Side-chain changes in a minibinder against a Deinococcus penicillin-binding protein

Target, a penicillin-binding protein from Deinococcus: MKCPSGGLALGLLLMASPALAVPRLGEALPPHPWQTQRAPLELVVVYSHDCGDLGALWKDVLQAGVPVRAVNAEGVTAPAPGGVNVWRGEDATRFSRELRVRVYPSILLVREGRILSLWEGTIDLKALRELL

Starting binder: GREQVRAFIRILRAILYQNRRYLTPAQERALRNMLAFFERRLRNPDKAAAGARNFLYRNLRRRAREAADGGADEDDASFFYVLYELLYRKLRQ

Predicted complex (target, then binder):
């Protein structure tokens, strides 16, 4: 049987949604409000109100020592710690959609506006510390 | 020094293992090749730091050209560029 380039090609493009349905490593961030103030490394947290209590996540990412960019992917207000500027609204939702974020929270390690590492659901602090 | 090569190995392992399911085949192959290179250099320490610096210069220049020219998959080329820039920054620390 041939590889999926035959009659399954269109179906495979849709069936490849796990690979195409996540942020790609190396992908440039869509337009965002901190483009002129990017740090060498930063964490982008894409979350929604459906995530439940993210207190432990926020504590972990805020201890990383790099800027944290909070993106509320949906229109419903969700809590964030004081001192964290949260980007929300139609453009923030578009940002999440253009990155194909499926799992909230998704945490992106970003260098020079491009994705270097992705965590879905939770973050692995040991792995993160090695990258910092 | 040897400390820098150890740091490179830790960084490459962290990216490879954390992101294994998200890596393209080209990204995974490059990470594994770089990891094997630095692990070999650590076992032969006489020229570990100089070898690492020379390797990154040759590969950083090549990967930067590929990203600028758009000749490879743009996301793969950009991933290689930002990875080499991260490692290069560690050399300067």
């Amino acid at each position: 049987m041939k590889c999926p380039s035959g009659g399954l090609a269109l179906g495979l493009l849709l069936m490849a949604s796990p690979a195409l349905a996540v942020p790609r490593l190396g992908e440039a961030l869509p337009p965002h409000p901190w483009q002129t103030q990017r740090a060498p490394l930063e964490l982008v947290v894409v979350y929604s109100h459906d995530c439940g209590d993210l207190g432990a996540l926020w504590k972990d990412v805020l201890q990383a020592g790099v800027p944290v960019r909070a993106v509320n992917a949906e229109g419903v207000t969700a809590p964030a710690p004081g001192g964290v500027n949260v980007w929300r609204g139609e453009d923030a939702t578009r940002f999440s959609r253009e990155l194909r974020v499926r799992v909230y929270p998704s945490i992106l390690l970003v260098r020079e506006g491009r994705i270097l590492s992705l965590w879905e659901g939770t973050i692995d602090l040991k792995a993160l510390r090695e990258l910092l | 020094g040897r400390e820098q090569v150890r740091a490179f190995i830790r960084i490459l392992r962290a990216i490879l293992y954390q992101n294994r399911r998200y890596l393209t085949p080209a990204q995974e192959r490059a990470l594994r090749n770089m990891l094997a290179f630095f692990e070999r250099r650590l076992r032969n320490p006489d020229k570990a730091a100089a070898g690492a610096r020379n390797f990154l210069y040759r590969n950083l220049r090549r990967r930067a050209r590929e990203a600028a020219d758009g000749g490879a998959d743009e996301d793969d080329a950009s991933f290689f560029y930002v990875l080499y820039e991260l490692l290069y920054r560690k050399l300067r620390q």

All complexes were modelled, and all binding outcomes were predicted from them rather than measured.

1. The first design carried tyrosine in place of Leu23 and tryptophan in place of Thr24, and its predicted binding was far weaker than that of the starting binder, the initial baseline. In this binder loop, Leu23 had rested on target Leu25, while Thr24 had no stable partner. The new complex could not be placed reliably, so neither change could be singled out.

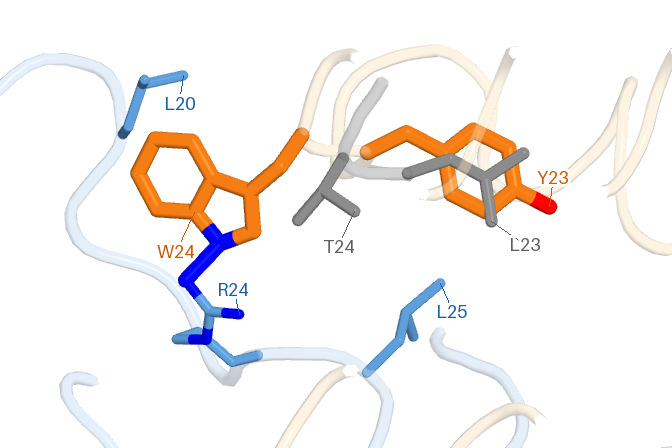
Tyrosine in place of Leu23 and tryptophan in place of Thr24, with old side chains gray, new ones orange, and target Leu20, Arg24 and Leu25 blue. In every panel, a dashed line is a polar contact in that particular model; some don't hold up in repeat predictions, and the text doesn't count them.

2. With lysine in place of Asn19, the binder was expected to track the baseline closely. Asn19, in helix 1, had touched target Leu25 and hydrogen-bonded to Ser117 and the Leu118 backbone. Lysine kept only the backbone bond, but gains elsewhere, including a salt bridge from binder Arg21 to target Glu120, may have compensated.

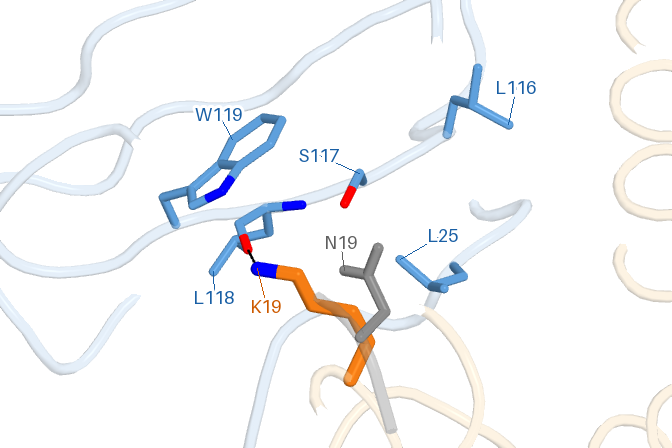
Lysine in place of Asn19, beside target Leu25, Ser117 and Leu118.

3. When phenylalanine was put in place of Asn19, modelled binding weakened greatly. No dependable binding geometry emerged. A bulky ring unable to hydrogen-bond probably suited the target strand at Leu118 less well than asparagine or flexible lysine.

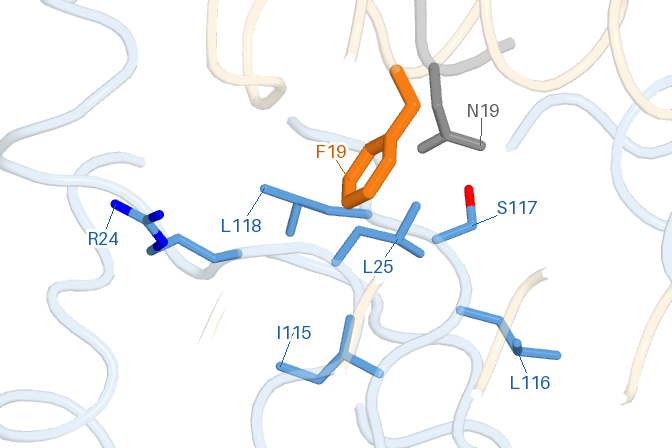
Phenylalanine in place of Asn19, near target Leu25, Ser117 and Leu118.

4. Predicted binding with histidine in place of Asn19 and valine in place of Leu83 was far worse than the baseline's. Leu83, in helix 4, had only grazed target Leu116, and the new arrangement was uncertain. A second poor result with a ring at position 19 suggested a problem of shape, although valine may have contributed.

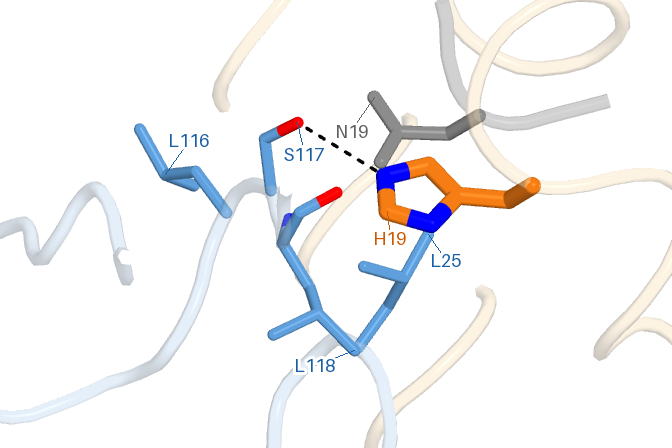
Histidine in place of Asn19, facing target Leu25, Ser117 and Leu118.

5. The next design had leucine in place of Val82, and its computed binding was stronger than the baseline's. Both side chains lay against target Arg111 and Arg114 from helix 4, and binder Ile11 lost contact with target Leu131. The longer leucine may have covered the arginines' nonpolar stems better, although the contacts alone did not explain the gain. This design became the baseline.

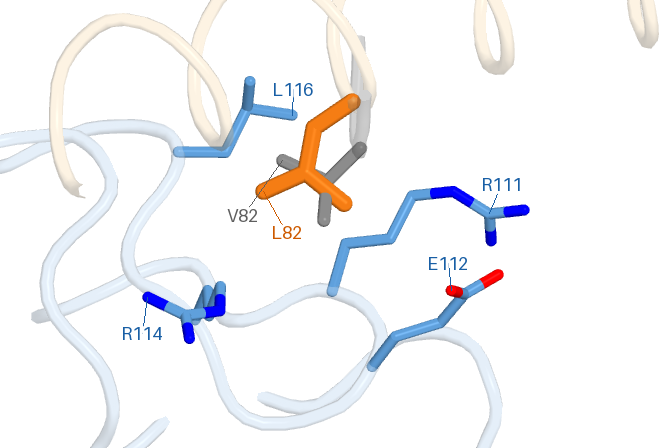
Leucine in place of Val82, beside target Arg111 and Arg114.

6. With valine in place of Leu86, the binder was predicted to match the baseline. Either helix 4 side chain only brushed target Leu116 and Leu131, and valine also skimmed Arg111. Such light contact presumably left little to lose by shortening.

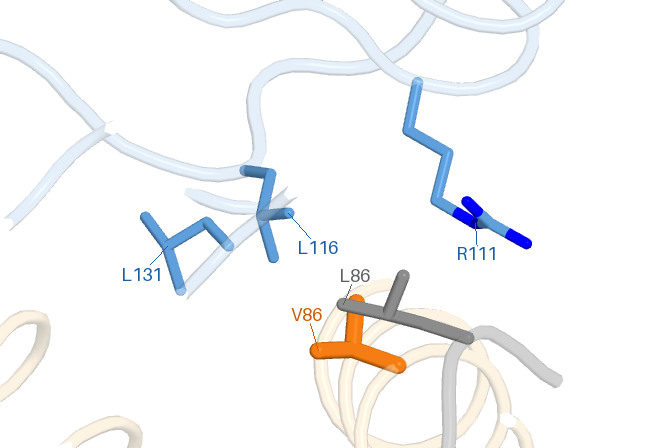
Valine in place of Leu86, near target Arg111, Leu116 and Leu131.

7. When leucine was introduced in place of Ala7, binding was expected to remain about the same. Leucine reached from helix 1 to target Glu130, whereas alanine had made no lasting contact. Binder Ala14 meanwhile parted from target Ala127, perhaps cancelling any benefit.

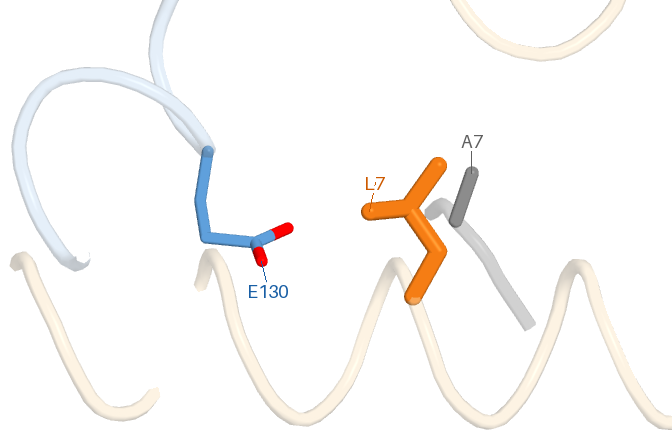
Leucine in place of Ala7, beside target Glu130.

8. Modelled binding with lysine in place of Glu85 was on par with the baseline's. The helix 4 glutamate had formed a salt bridge with target Arg111 while lying near the like-charged Glu112. Lysine reversed these relationships, so either charge apparently met both attraction and repulsion.

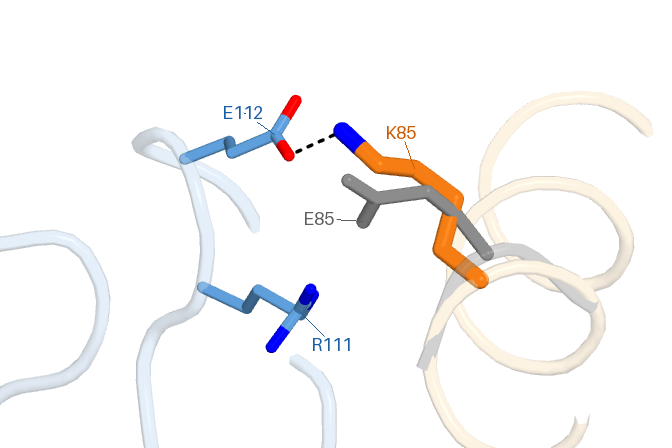
Lysine in place of Glu85, facing target Arg111 and Glu112.

9. This design combined tyrosine in place of Ile15 with glutamine in place of Glu74, and its predicted binding exceeded the baseline's. In helix 1, tyrosine preserved the packing against target Leu131 and added a hydrogen bond to the Leu116 backbone. In helix 4, Gln74 grazed target Arg114, which glutamate had not steadily engaged in the baseline, and binder Asp75 gained a salt bridge to that arginine. Either change could have outweighed the losses, among them the bond from binder Gln18 to target Trp119. Both were carried forward.

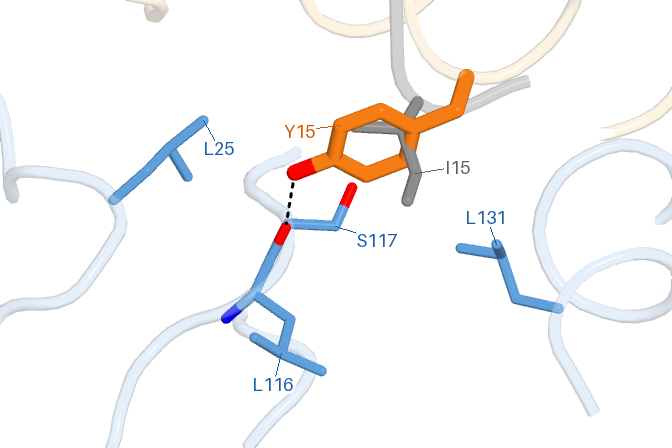
Tyrosine in place of Ile15, near target Leu116 and Leu131.

10. With histidine in place of Tyr22 and alanine in place of Ser78, the binder was expected to bind much like the baseline. The loop histidine kept tyrosine's contacts with target Leu25 and Leu118 but lost Val22 and Glu120. In helix 4, alanine lay against target Arg114 as serine had. A regained bond from binder Asn19 to the target Leu118 backbone may have offset the losses. Neither change was kept from this design.

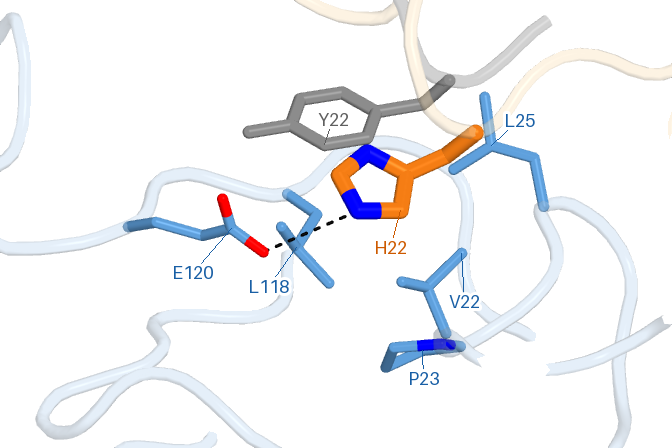
Histidine in place of Tyr22, among target Val22, Leu25, Leu118 and Glu120.

11. When methionine stood in place of Leu82, computed binding weakened. Methionine retained target Arg111, Arg114 and Leu116 but not Glu112. Binder Phe79 and Leu86 also separated from target Leu116 and Leu41, respectively. The lost packing may have outweighed hydrogen bonds gained by binder Gln18 and Asn19.

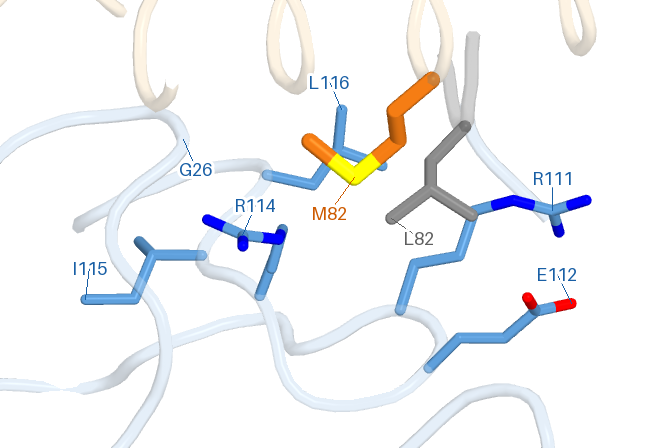
Methionine in place of Leu82, beside target Arg111, Glu112, Arg114 and Leu116.

12. Predicted binding with alanine in place of Asn44 was level with the baseline's. Neither residue at this loop position engaged the target consistently, which probably explained the indifference.

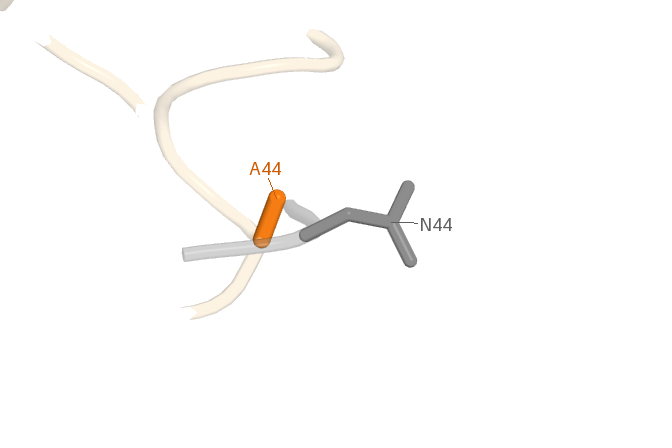
Alanine in place of Asn44, with no target residue close enough to show.

13. The next design paired histidine in place of Tyr22 with valine in place of Ala67, and its modelled binding was stronger than the baseline's. Histidine kept the packing against target Val22, Leu25 and Leu118 and the hydrogen bond to Glu120. It added a bond to the target Pro23 backbone and a main-chain bond with Leu25. Position 67, in helix 3, had no stable target contact before or after. Because histidine had brought no gain alongside Ala78, an indirect effect of valine or the retention of Ser78 may have mattered. Both changes entered the baseline.

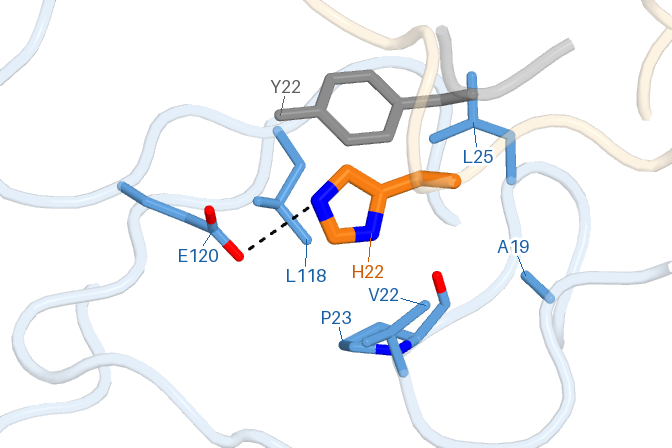
Histidine in place of Tyr22, near target Pro23, Leu25 and Glu120.

14. With tryptophan in place of Leu86 and methionine in place of Arg89, the binder was predicted to underperform the baseline. In helix 4, tryptophan still met target Leu131 and Leu132 and added a bond to the Leu131 backbone. Methionine removed a like charge near target Arg111 but found no partner. These seemingly favorable shifts did not explain the decline, although binder Lys90 did lose contact with target Leu131.

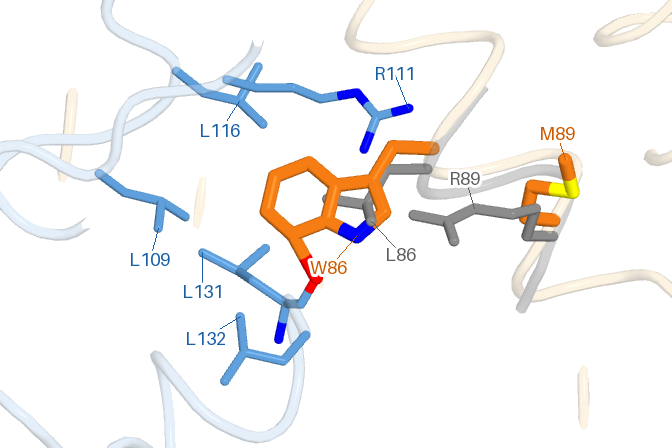
Tryptophan in place of Leu86 and methionine in place of Arg89, near target Arg111, Leu131 and Leu132.

15. When methionine was put in place of Leu23 and arginine in place of Phe79, binding was expected to weaken sharply. The loop methionine preserved contact with target Leu25. Phe79, in helix 4, had covered target Leu25, Gly26 and Leu116, whereas arginine scarcely reached Gly26. Exchanging a ring for a charge at this hydrophobic patch was the likelier cause, though it was not tested alone.

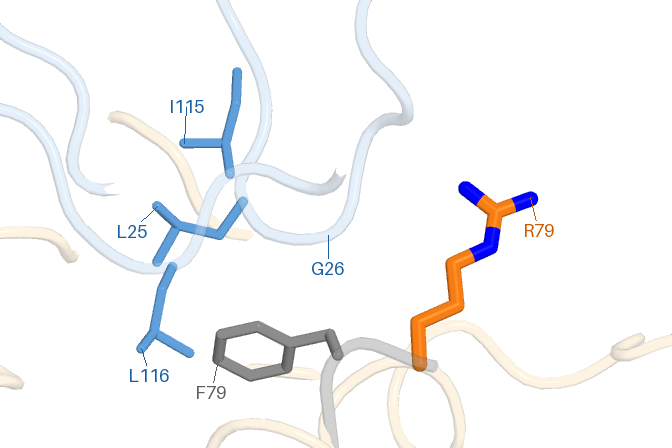
Arginine in place of Phe79, facing target Leu25, Gly26 and Leu116.

16. Computed binding with leucine in place of Ala7 and alanine in place of Asp75 was comparable to the baseline's. Leucine again reached target Glu130. In helix 4, alanine gave up salt bridges to target Arg24 and Arg114 while resting against Arg24 and Gly26. Binder Asp73 took over the Arg24 bridge, possibly masking the loss.

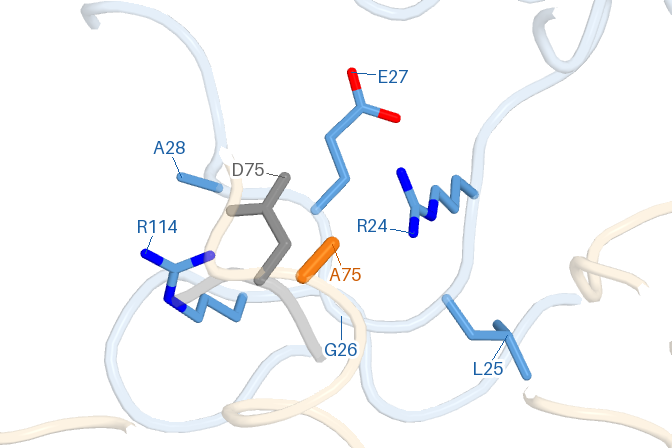
Alanine in place of Asp75, beside target Arg24, Gly26 and Arg114.

17. Methionine in place of Leu82 was assessed on the updated baseline, and predicted binding was essentially unchanged. Contact with target Glu112 was again lost, while Arg111, Arg114 and Leu116 were retained. This time binder Phe79 lost target Gly26 but held Leu116, which may explain the milder result than in design 11. Leucine was kept.

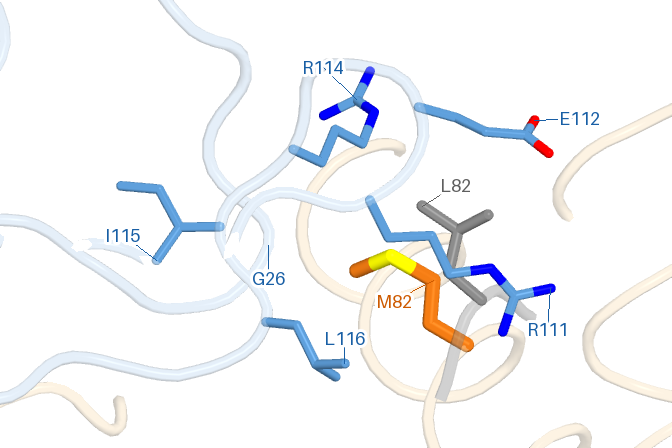
Methionine in place of Leu82, near target Gly26, Glu112 and Leu116.

Design 13 was the best overall, with a confidently modelled interface and far better predicted binding than the starting binder. It carried Tyr15, His22, Val67, Gln74 and Leu82.

Final binder: GREQVRAFIRILRAYLYQNRRHLTPAQERALRNMLAFFERRLRNPDKAAAGARNFLYRNLRRRAREVADGGADQDDASFFYLLYELLYRKLRQ

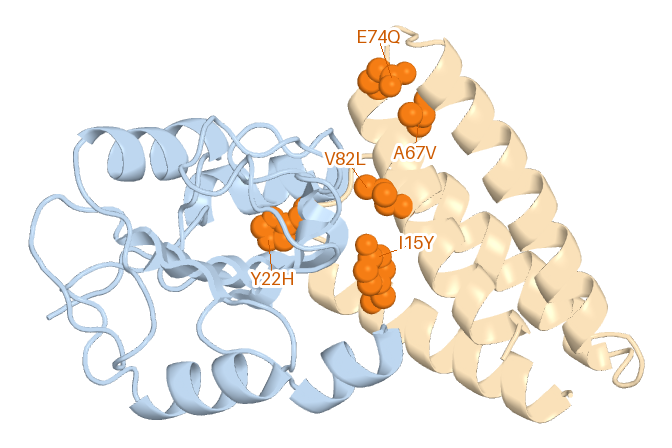
The final complex, with the target pale blue, the binder pale orange and the changed side chains as orange spheres.

The predictions favored hydrophobic cover over target Leu25 and Leu116, supplied by binder Leu23 and Phe79, with Leu82 lying against the target arginines and Leu116. They also favored hydrogen bonds to exposed target backbone: binder Tyr15, Gln18 and Asn19 engaged the strand from Leu116 to Leu118, while binder His22 and Gln27 engaged the loop from Pro23 to Leu25. Polar aromatic side chains suited binder positions 15 and 22, although each gain came with a second change. Binder Asp75 and Glu85 paired with target arginines but appeared replaceable, and changes at binder positions 7 and 44 offered no gain. The models argued against a ring at binder position 19 and gave no reason to prefer methionine at 82. On the evidence of paired changes only, they also disfavored arginine at 79, large aromatics at 23 and 24, and tryptophan at 86 with methionine at 89.